The target is an archaeal protein of the ribosomal L7Ae/L30e/S12e/Gadd45 family.

Target sequence: MIDLIKEVKDTLKDGKVVLGAEQTTKLMKQGKLNKVFLSSNCKEDVQKDLQKYAKISKVKLVNLSIPNKELGIICKKPFSISMIGVLE

Starting binder sequence: MSEIEKLEEESSEEEREIIKILKPYLERIFERIEKVENEEEVYEIAEEFQDIKEIGVRLGKPGSEVVKKAGQMVTRLLVKKEFNQ

Predicted starting complex, target first:
């Protein structure tokens, strides 16, 4: 858990990310991501679609133990974040 | 315009030399995508492309750029086939 949160913070510091489900899914369909971090409360039907995209594009899916509200705080945003896409 | 011609259009001269080397493998991938009939084939094609990506990366930085661009094309086409888009 702590190691994954550190990885998220390090990735955010690098700055090559997109935030939120809409932008993450869009870029994933275009093959422009290499990794996606998911909040613990990401909905099951969303996760099933992401698994199909990940099999097609070989994007790594990383499930976090924190909910979208806490992930939003880590990203320093005033809104909840369920997904972080890491650009290739 | 063919998928390989599209790839060539957005590539440098150095990258086009890499495309010539990879052309028979890329042609097979795009042909398989066109003829895909079921979900299992979508994932098989994705796996086959990973082998081509490994070859391209070993051809240096231009090779890595070529297979990155080709991978985006392959991903878009396979997503369309998987979701009937």
């Amino acid at each position: 858990m702590i190691d994954l949160i550190k990885e998220v913070k390090d990735t955010l510091k690098d700055g090559k990310v997109v935030l939120g489900a809409e932008q993450t899914t869009k870029l994933m369909k275009q093959g422009k991501l290499n990794k996606v971090f998911l909040s613990s409360n990401c909905k099951e039907d969303v996760q099933k679609d992401l698994q199909k995209y990940a099999k097609i594009s070989k994007v790594k899916l990383v499930n976090l133990s924190i909910p979208n509200k806490e992930l939003g705080i880590i990203c320093k945003k005033p809104f909840s974040i369920s997904m972080i896409g890491v650009l290739e | 315009m063919s998928e390989i011609e599209k790839l060539e259009e957005e590539s440098s001269e150095e990258e086009r030399e890499i495309i010539k080397i990879l052309k028979p493998y890329l042609e097979r991938i795009f042909e398989r995508i066109e003829k895909v009939e079921n979900e299992e084939e979508v994932y098989e094609i994705a796996e086959e492309f990973q082998d081509i990506k490994e070859i391209g990366v070993r051809l240096g930085k231009p090779g890595s750029e070529v297979v990155k661009k080709a991978g985006q094309m392959v991903t878009r086409l396979l997503v369309k086939k998987e979701f009937n888009q």

All structures and binding outcomes here are computed predictions, not measurements.

Trial 1. How does K68Y/V79A alter predicted recognition of the target, relative to the parent, the best design so far?

Result: Predicted recognition worsens. In binder helix 4, Val79 lies against target Lys29, Tyr53 and Ile56; the smaller alanine keeps only Tyr53, adding a hydrogen bond to the Lys52 backbone. Tyr68 leaves target Glu88 for Gln30 and Lys32. The pose shifts, trading the binder's Glu39 salt bridge for backbone hydrogen bonds. Lost nonpolar contact may matter, but neither substitution is isolated.

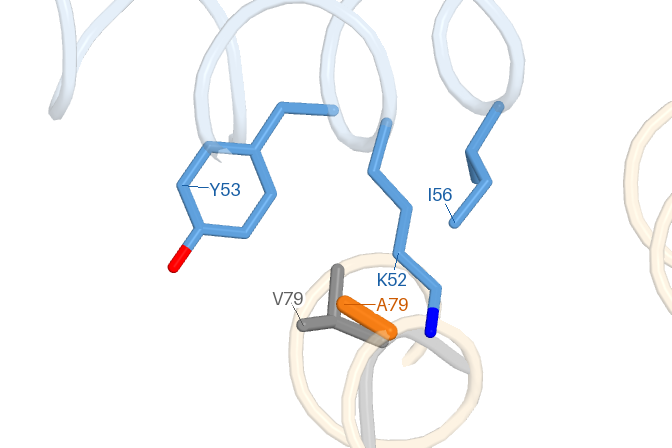
V79A near target Lys52, Tyr53 and Ile56, with the old binder laid onto the new pose (old side chain gray, new orange, target blue). These views use one predicted model apiece and draw its polar contacts as dashes; a bond that most other predictions lack is treated as absent in the text.

Trial 2. My budget covers only variants predicted to improve binding. Does T75Y/F83L qualify?

Result: It doesn't; predicted binding drops sharply. In the parent's helix 4, Thr75 nestles against target Gln30, Gly31 and Ser57, while Phe83 meets Lys52 and Tyr53. The variant cannot be placed reliably. Tyrosine may be too bulky, or leucine a poor replacement for the ring.

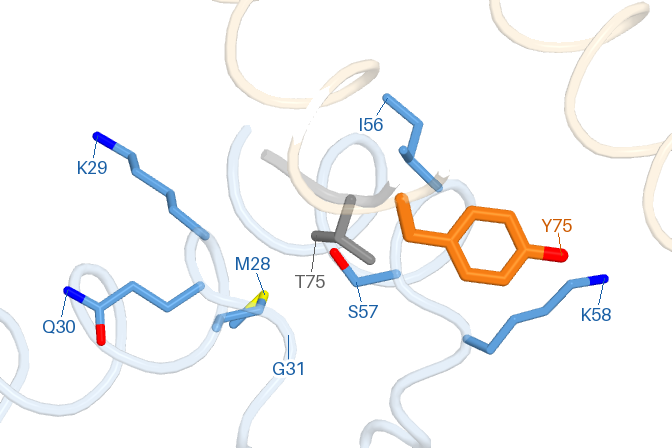
T75Y beside target residues Met28 to Gly31 and Ile56 to Lys58.

Trial 3. With R76K/F83Y, is the binder predicted to become less sticky?

Result: Yes, less sticky in the model. Lys76, in helix 4, touches target Gln30 as arginine did. Tyr83 keeps target Tyr53 but loses Lys52, perhaps because the added hydroxyl repositions the ring. Either substitution could be responsible.

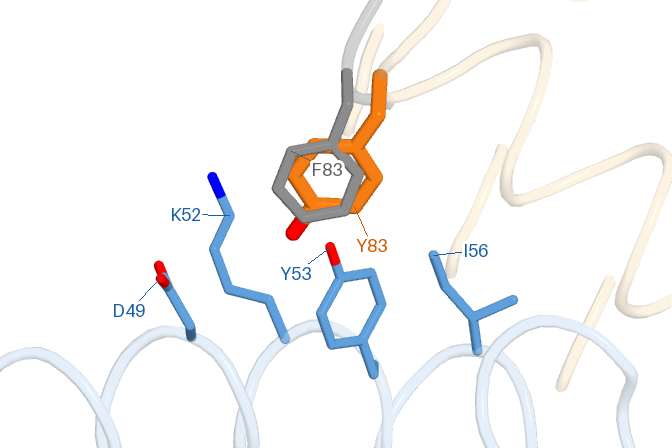
F83Y with target Asp49, Lys52, Tyr53 and Ile56.

Trial 4. True or false: K35E/V79L weakens predicted binding.

Result: True, predicted binding is much weaker. Position 35, in helix 2, stays clear of the target, and Leu79 has the same partners as valine. Elsewhere, binder Glu39 loses its salt bridge to target Lys52, and binder Thr75 and Arg76 leave Gln30. Leucine may seat the helix differently, though the charge reversal could also count against a lysine-rich surface.

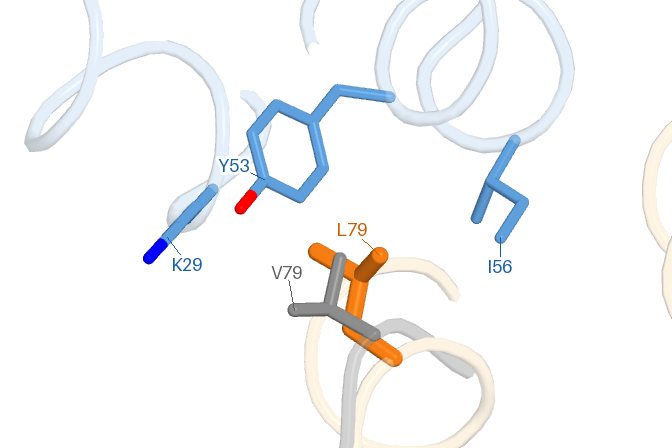
V79L with target Lys29, Tyr53 and Ile56.

Trial 5. Is the Y43E/F83N variant expected to bind less or more avidly than the parent?

Result: Far less avidly, by prediction. Tyr43, in binder helix 3, covers target Lys55 and Ile56, and Phe83 covers Lys52 and Tyr53. Replacing both rings with smaller polar groups leaves no dependable pose, plausibly because too much nonpolar surface is gone.

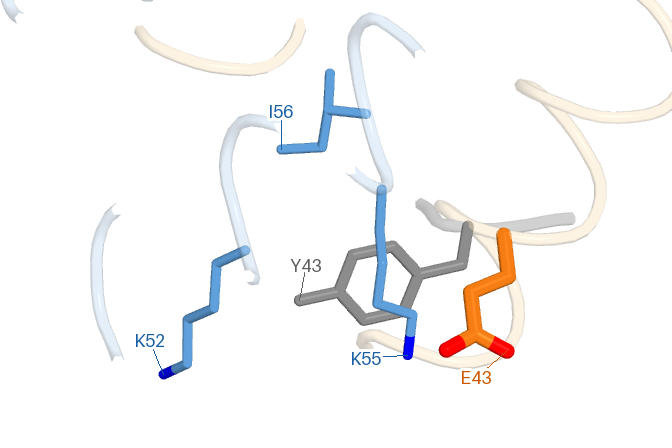
Y43E near target Lys52, Lys55 and Ile56, with the variant laid onto the earlier design's pose.

Trial 6. How would you describe the predicted impact of E47L/Q50E on binding?

Result: Negative, most likely. Both positions face target Lys58 from helix 3. Glu47 forms a salt bridge with it, whereas uncharged leucine only grazes it, and Glu50 touches it without replacing that bridge. Binder Lys53 also loses its pairing with target Glu88. The missing charge pairs may explain the decline.

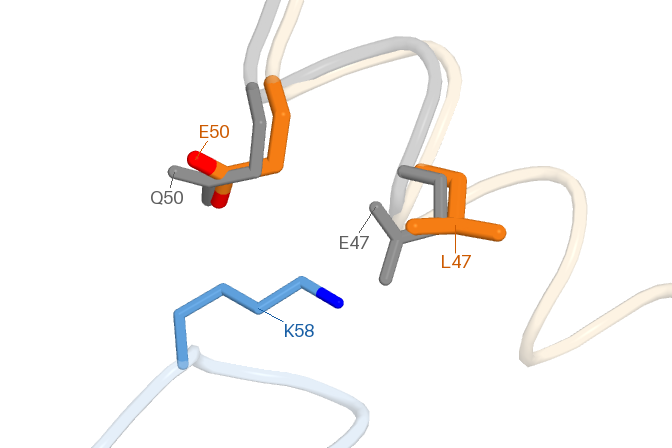
Q50E and E47L beside target Lys58.

Trial 7. How does V79Y alter predicted recognition?

Result: Predicted recognition worsens greatly. Tyrosine keeps valine's partners and adds hydrogen bonds to target Ser57 and the Tyr53 backbone. However, binder Thr75 leaves Gln30, and binder Glu82 leaves Lys52 and Ile56. The new bonds may not repay the cost of fitting a polar hydroxyl here.

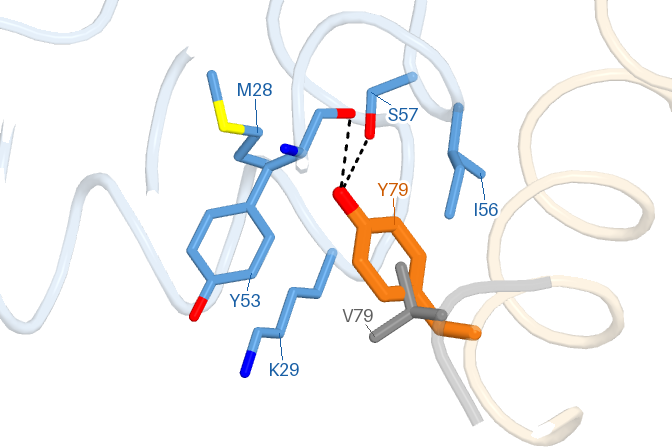
V79Y among target Met28, Lys29, Tyr53, Ile56 and Ser57.

Trial 8. Does K68I/E82D qualify as a predicted improvement worth the budget?

Result: It doesn't; predicted binding falls steeply. In the parent, Lys68 touches target Glu88, while Glu82, also in helix 4, pairs with Lys52 and touches Ile56. The variant's placement is too uncertain to read contacts. Aspartate's shorter reach is a possible cause, but an untested one.

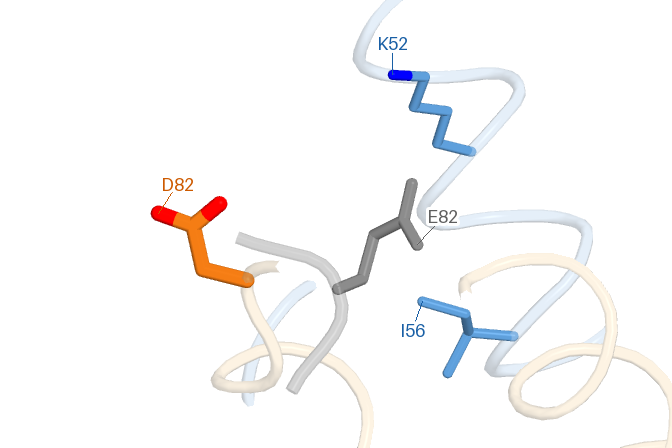
E82D near target Lys52 and Ile56, with the variant laid onto the earlier design's pose.

Trial 9. Does V79F make the modelled binder less sticky?

Result: No, it is predicted to be stickier. Phenylalanine rests against target Lys29, Tyr53 and Ile56, and binder Thr75 gains Lys29. This comes despite binder Glu82 losing Lys52 and Ile56, and Phe83 losing Lys52. The site seems to suit a nonpolar ring, since tyrosine differs only by its hydroxyl. V79F joins the parent.

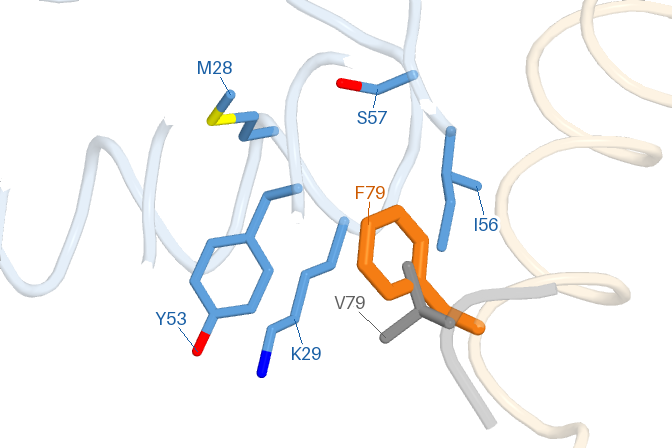
V79F among target Met28, Lys29, Tyr53, Ile56 and Ser57.

Trial 10. True or false: V42A makes the design a weaker binder in the model.

Result: False; predicted binding barely shifts. Val42, in helix 3, touches target Ile56, which alanine hardly reaches. That contact appears dispensable, perhaps because other binder residues surround Ile56. The parent keeps valine.

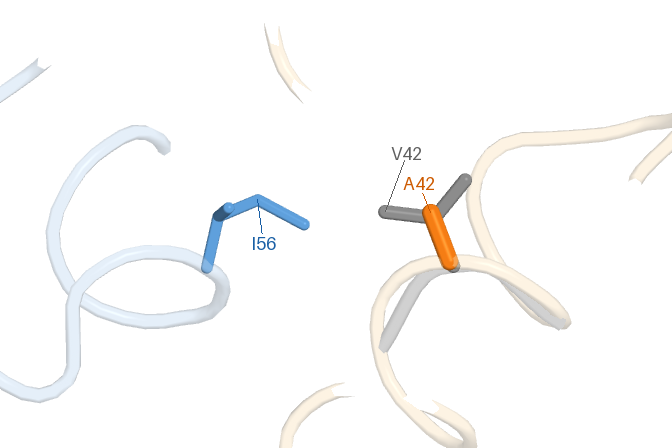
V42A beside target Ile56.

Trial 11. Is E47D/G71K predicted to bind less or more avidly than the parent?

Result: More avidly, in the model. Glycine at 71, in helix 4, has no side chain to offer. Lysine reaches target Gly31, hydrogen-bonds to the backbones of Leu33 and Ser57, and forms a salt bridge with Glu88. Asp47 preserves the bridge to target Lys58, although binder Arg76 now sits near the like-charged Lys32. The lysine's network is the likelier source of the gain, but it is not tested alone. Both substitutions carry forward.

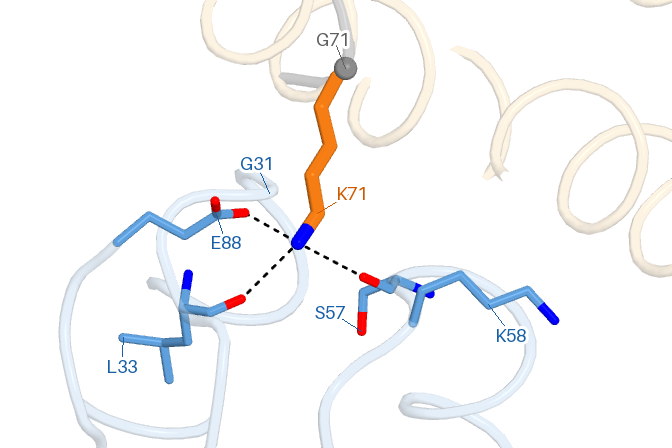
G71K with target Gly31, Leu33, Ser57, Lys58 and Glu88.

Trial 12. What is the predicted impact of E39Y on binding?

Result: Negligible, most likely. In this parent, Glu39 of helix 3 only brushes target Lys52, and tyrosine finds no lasting partner. Little seems to be lost or gained, and glutamate stays.

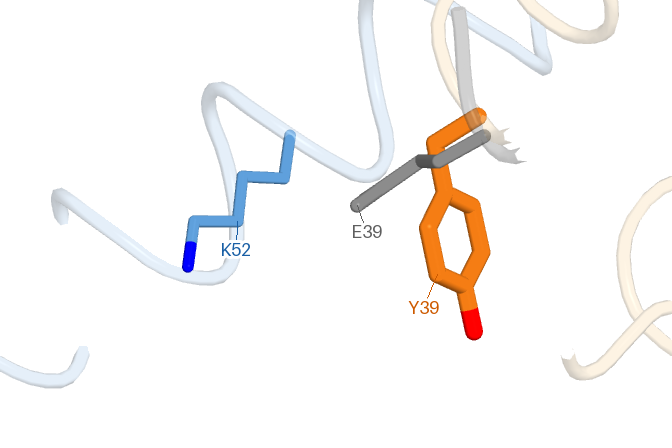
E39Y near target Lys52.

Trial 13. How does Y43E/A46Y alter recognition in the model?

Result: Predicted recognition worsens markedly. Ala46, in helix 3, sits against target Ile56; tyrosine instead hydrogen-bonds to that residue's backbone and leans on Lys58. Glu43 gives up Lys55 and Ile56 to pair with Lys58. Binder Asp47 and Gln50 lose Lys58, and binder Lys53 loses Glu88. The new contacts seem to displace better ones.

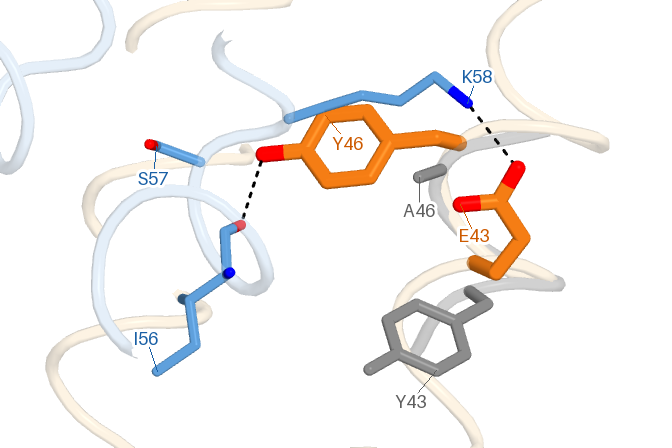
A46Y and Y43E near target Ile56, Ser57 and Lys58, with the old binder laid onto the new pose.

Trial 14. If only predicted gains earn a place in the budget, does E39Y/A46Y qualify?

Result: It doesn't; predicted binding goes far down. Tyr46 again bonds to the target's Ile56 backbone, touching Ser57 and Lys58, while Tyr39 reaches Ile56. Binder Tyr43 loses Lys55 and Ile56, and Asp47 loses its salt bridge. Since E39Y alone is neutral, crowding by Tyr46 is the likelier cause.

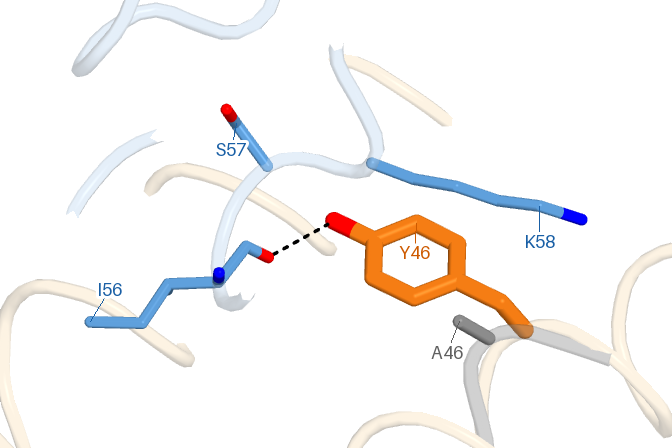
A46Y near target Ile56, Ser57 and Lys58, with the old binder laid onto the new pose.

Trial 15. Would A46T/R76Y be expected to make the binder less sticky?

Result: Yes, much less sticky by prediction. Thr46 keeps target Ile56 and adds Lys58. Tyr76 removes the like-charge encounter with target Lys32, but abandons Gln30 and scarcely reaches Lys29. A branched, polar residue may fit poorly at 46, though these contacts do not explain so large a drop.

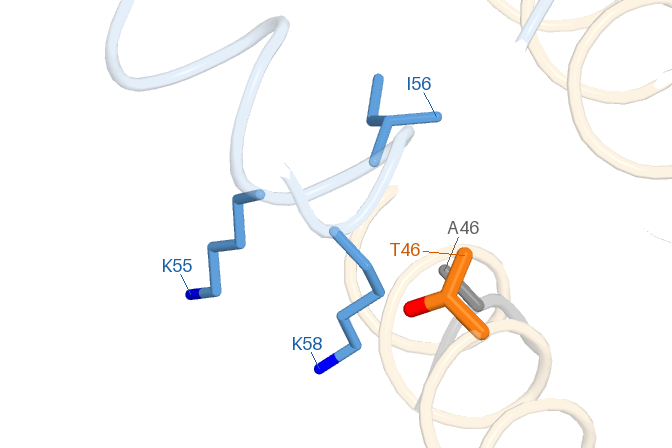
A46T with target Lys55, Ile56 and Lys58.

Trial 16. True or false: D47E/L78Y weakens modelled binding.

Result: True, the predicted weakening is large. Restored Glu47 still pairs with target Lys58. Tyr78, in helix 4, touches target Ile56 as leucine did, but binder Ala46 loses Ile56. The larger ring may push helix 3 away, although the longer acid cannot be excluded as a cause.

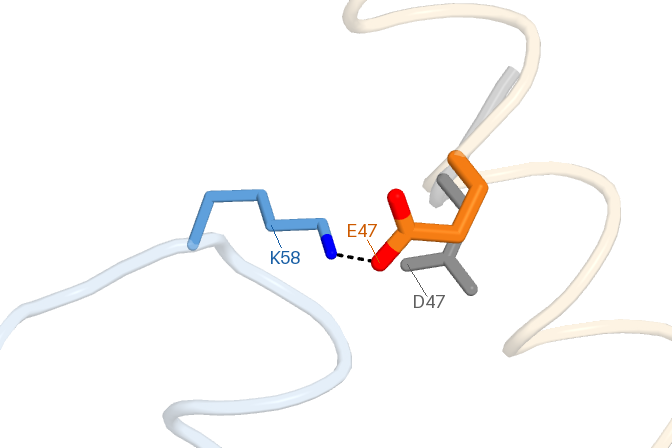
D47E beside target Lys58.

Trial 17. Does the model have A46L/R76V binding less or more avidly than the parent?

Result: Much less avidly, it predicts. Val76 retains target Gln30 and Leu46 retains Ile56, but binder Val42 and Tyr43 lose Ile56, and Asp47 loses its bridge to Lys58. As with the other replacements for Ala46, extra bulk may be the problem, although each comes with a second substitution.

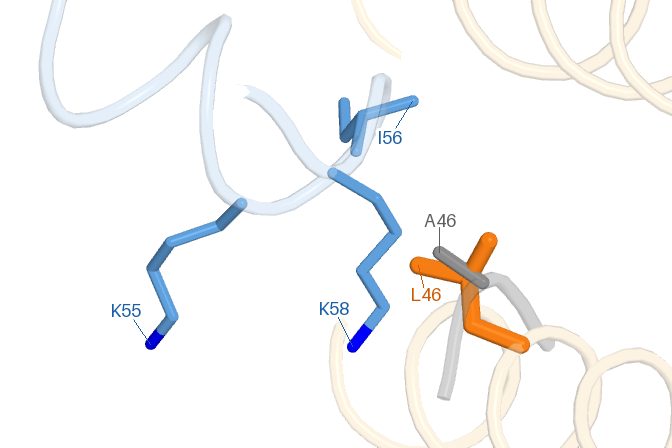
A46L with target Lys55, Ile56 and Lys58.

Trial 18. How would you describe the predicted impact of I55K/K68I?

Result: Positive, most likely. Binder position 55, in helix 3, stays off the target. Ile68 still touches target Glu88, though without lysine's hydrogen bond to its backbone. Binder Glu82 regains its salt bridge with Lys52, and Ala46 gains Lys58. The benefit looks indirect and cannot be assigned to either substitution. It does suggest that Asp82, or the earlier parent, accounts for the outcome of trial 8. Both substitutions are kept.

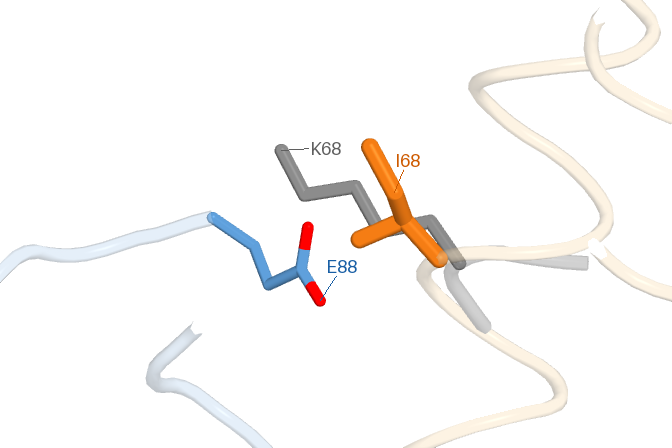
K68I beside target Glu88.

The best design overall carries E47D/I55K/K68I/G71K/V79F. Its modelled interface is confident, and its predicted binding is far better than the starting binder's.

Final sequence: MSEIEKLEEESSEEEREIIKILKPYLERIFERIEKVENEEEVYEIADEFQDIKEKGVRLGKPGSEVVIKAKQMVTRLLFKKEFNQ

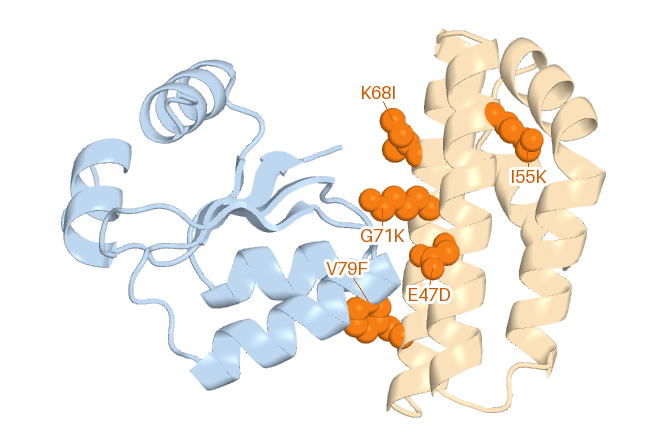
The whole final complex, with the target pale blue, the binder pale orange and side chains that differ from the start as orange spheres.

The predictions favor a binder whose helices 3 and 4 wrap target Ile56 and Tyr53 in closely fitted nonpolar side chains. Phenylalanine at binder position 79 has the clearest support, with tyrosine there faring much worse. Tyr43, Leu78 and Phe83 complete the cover, and small residues, Ala46 and Thr75, appear to let the helices sit close. Val42 and Glu39 tolerate the changes tried.

Around this patch, the predictions favor complementary charges: an acid at binder position 47 for target Lys58, glutamate at 82 for Lys52, and lysines at 53 and 71 for Glu88, with Lys71 also reaching the target backbone. Binder Arg76 is best retained beside Gln30, while position 68 need not be charged.

They disfavor added bulk at 46, 75 or 78, replacing the rings at 43 or 83, and removing the charge at 47, though these cautions rest on paired substitutions. A new hydrogen bond is no guarantee of better predicted binding, especially when it unseats neighboring contacts.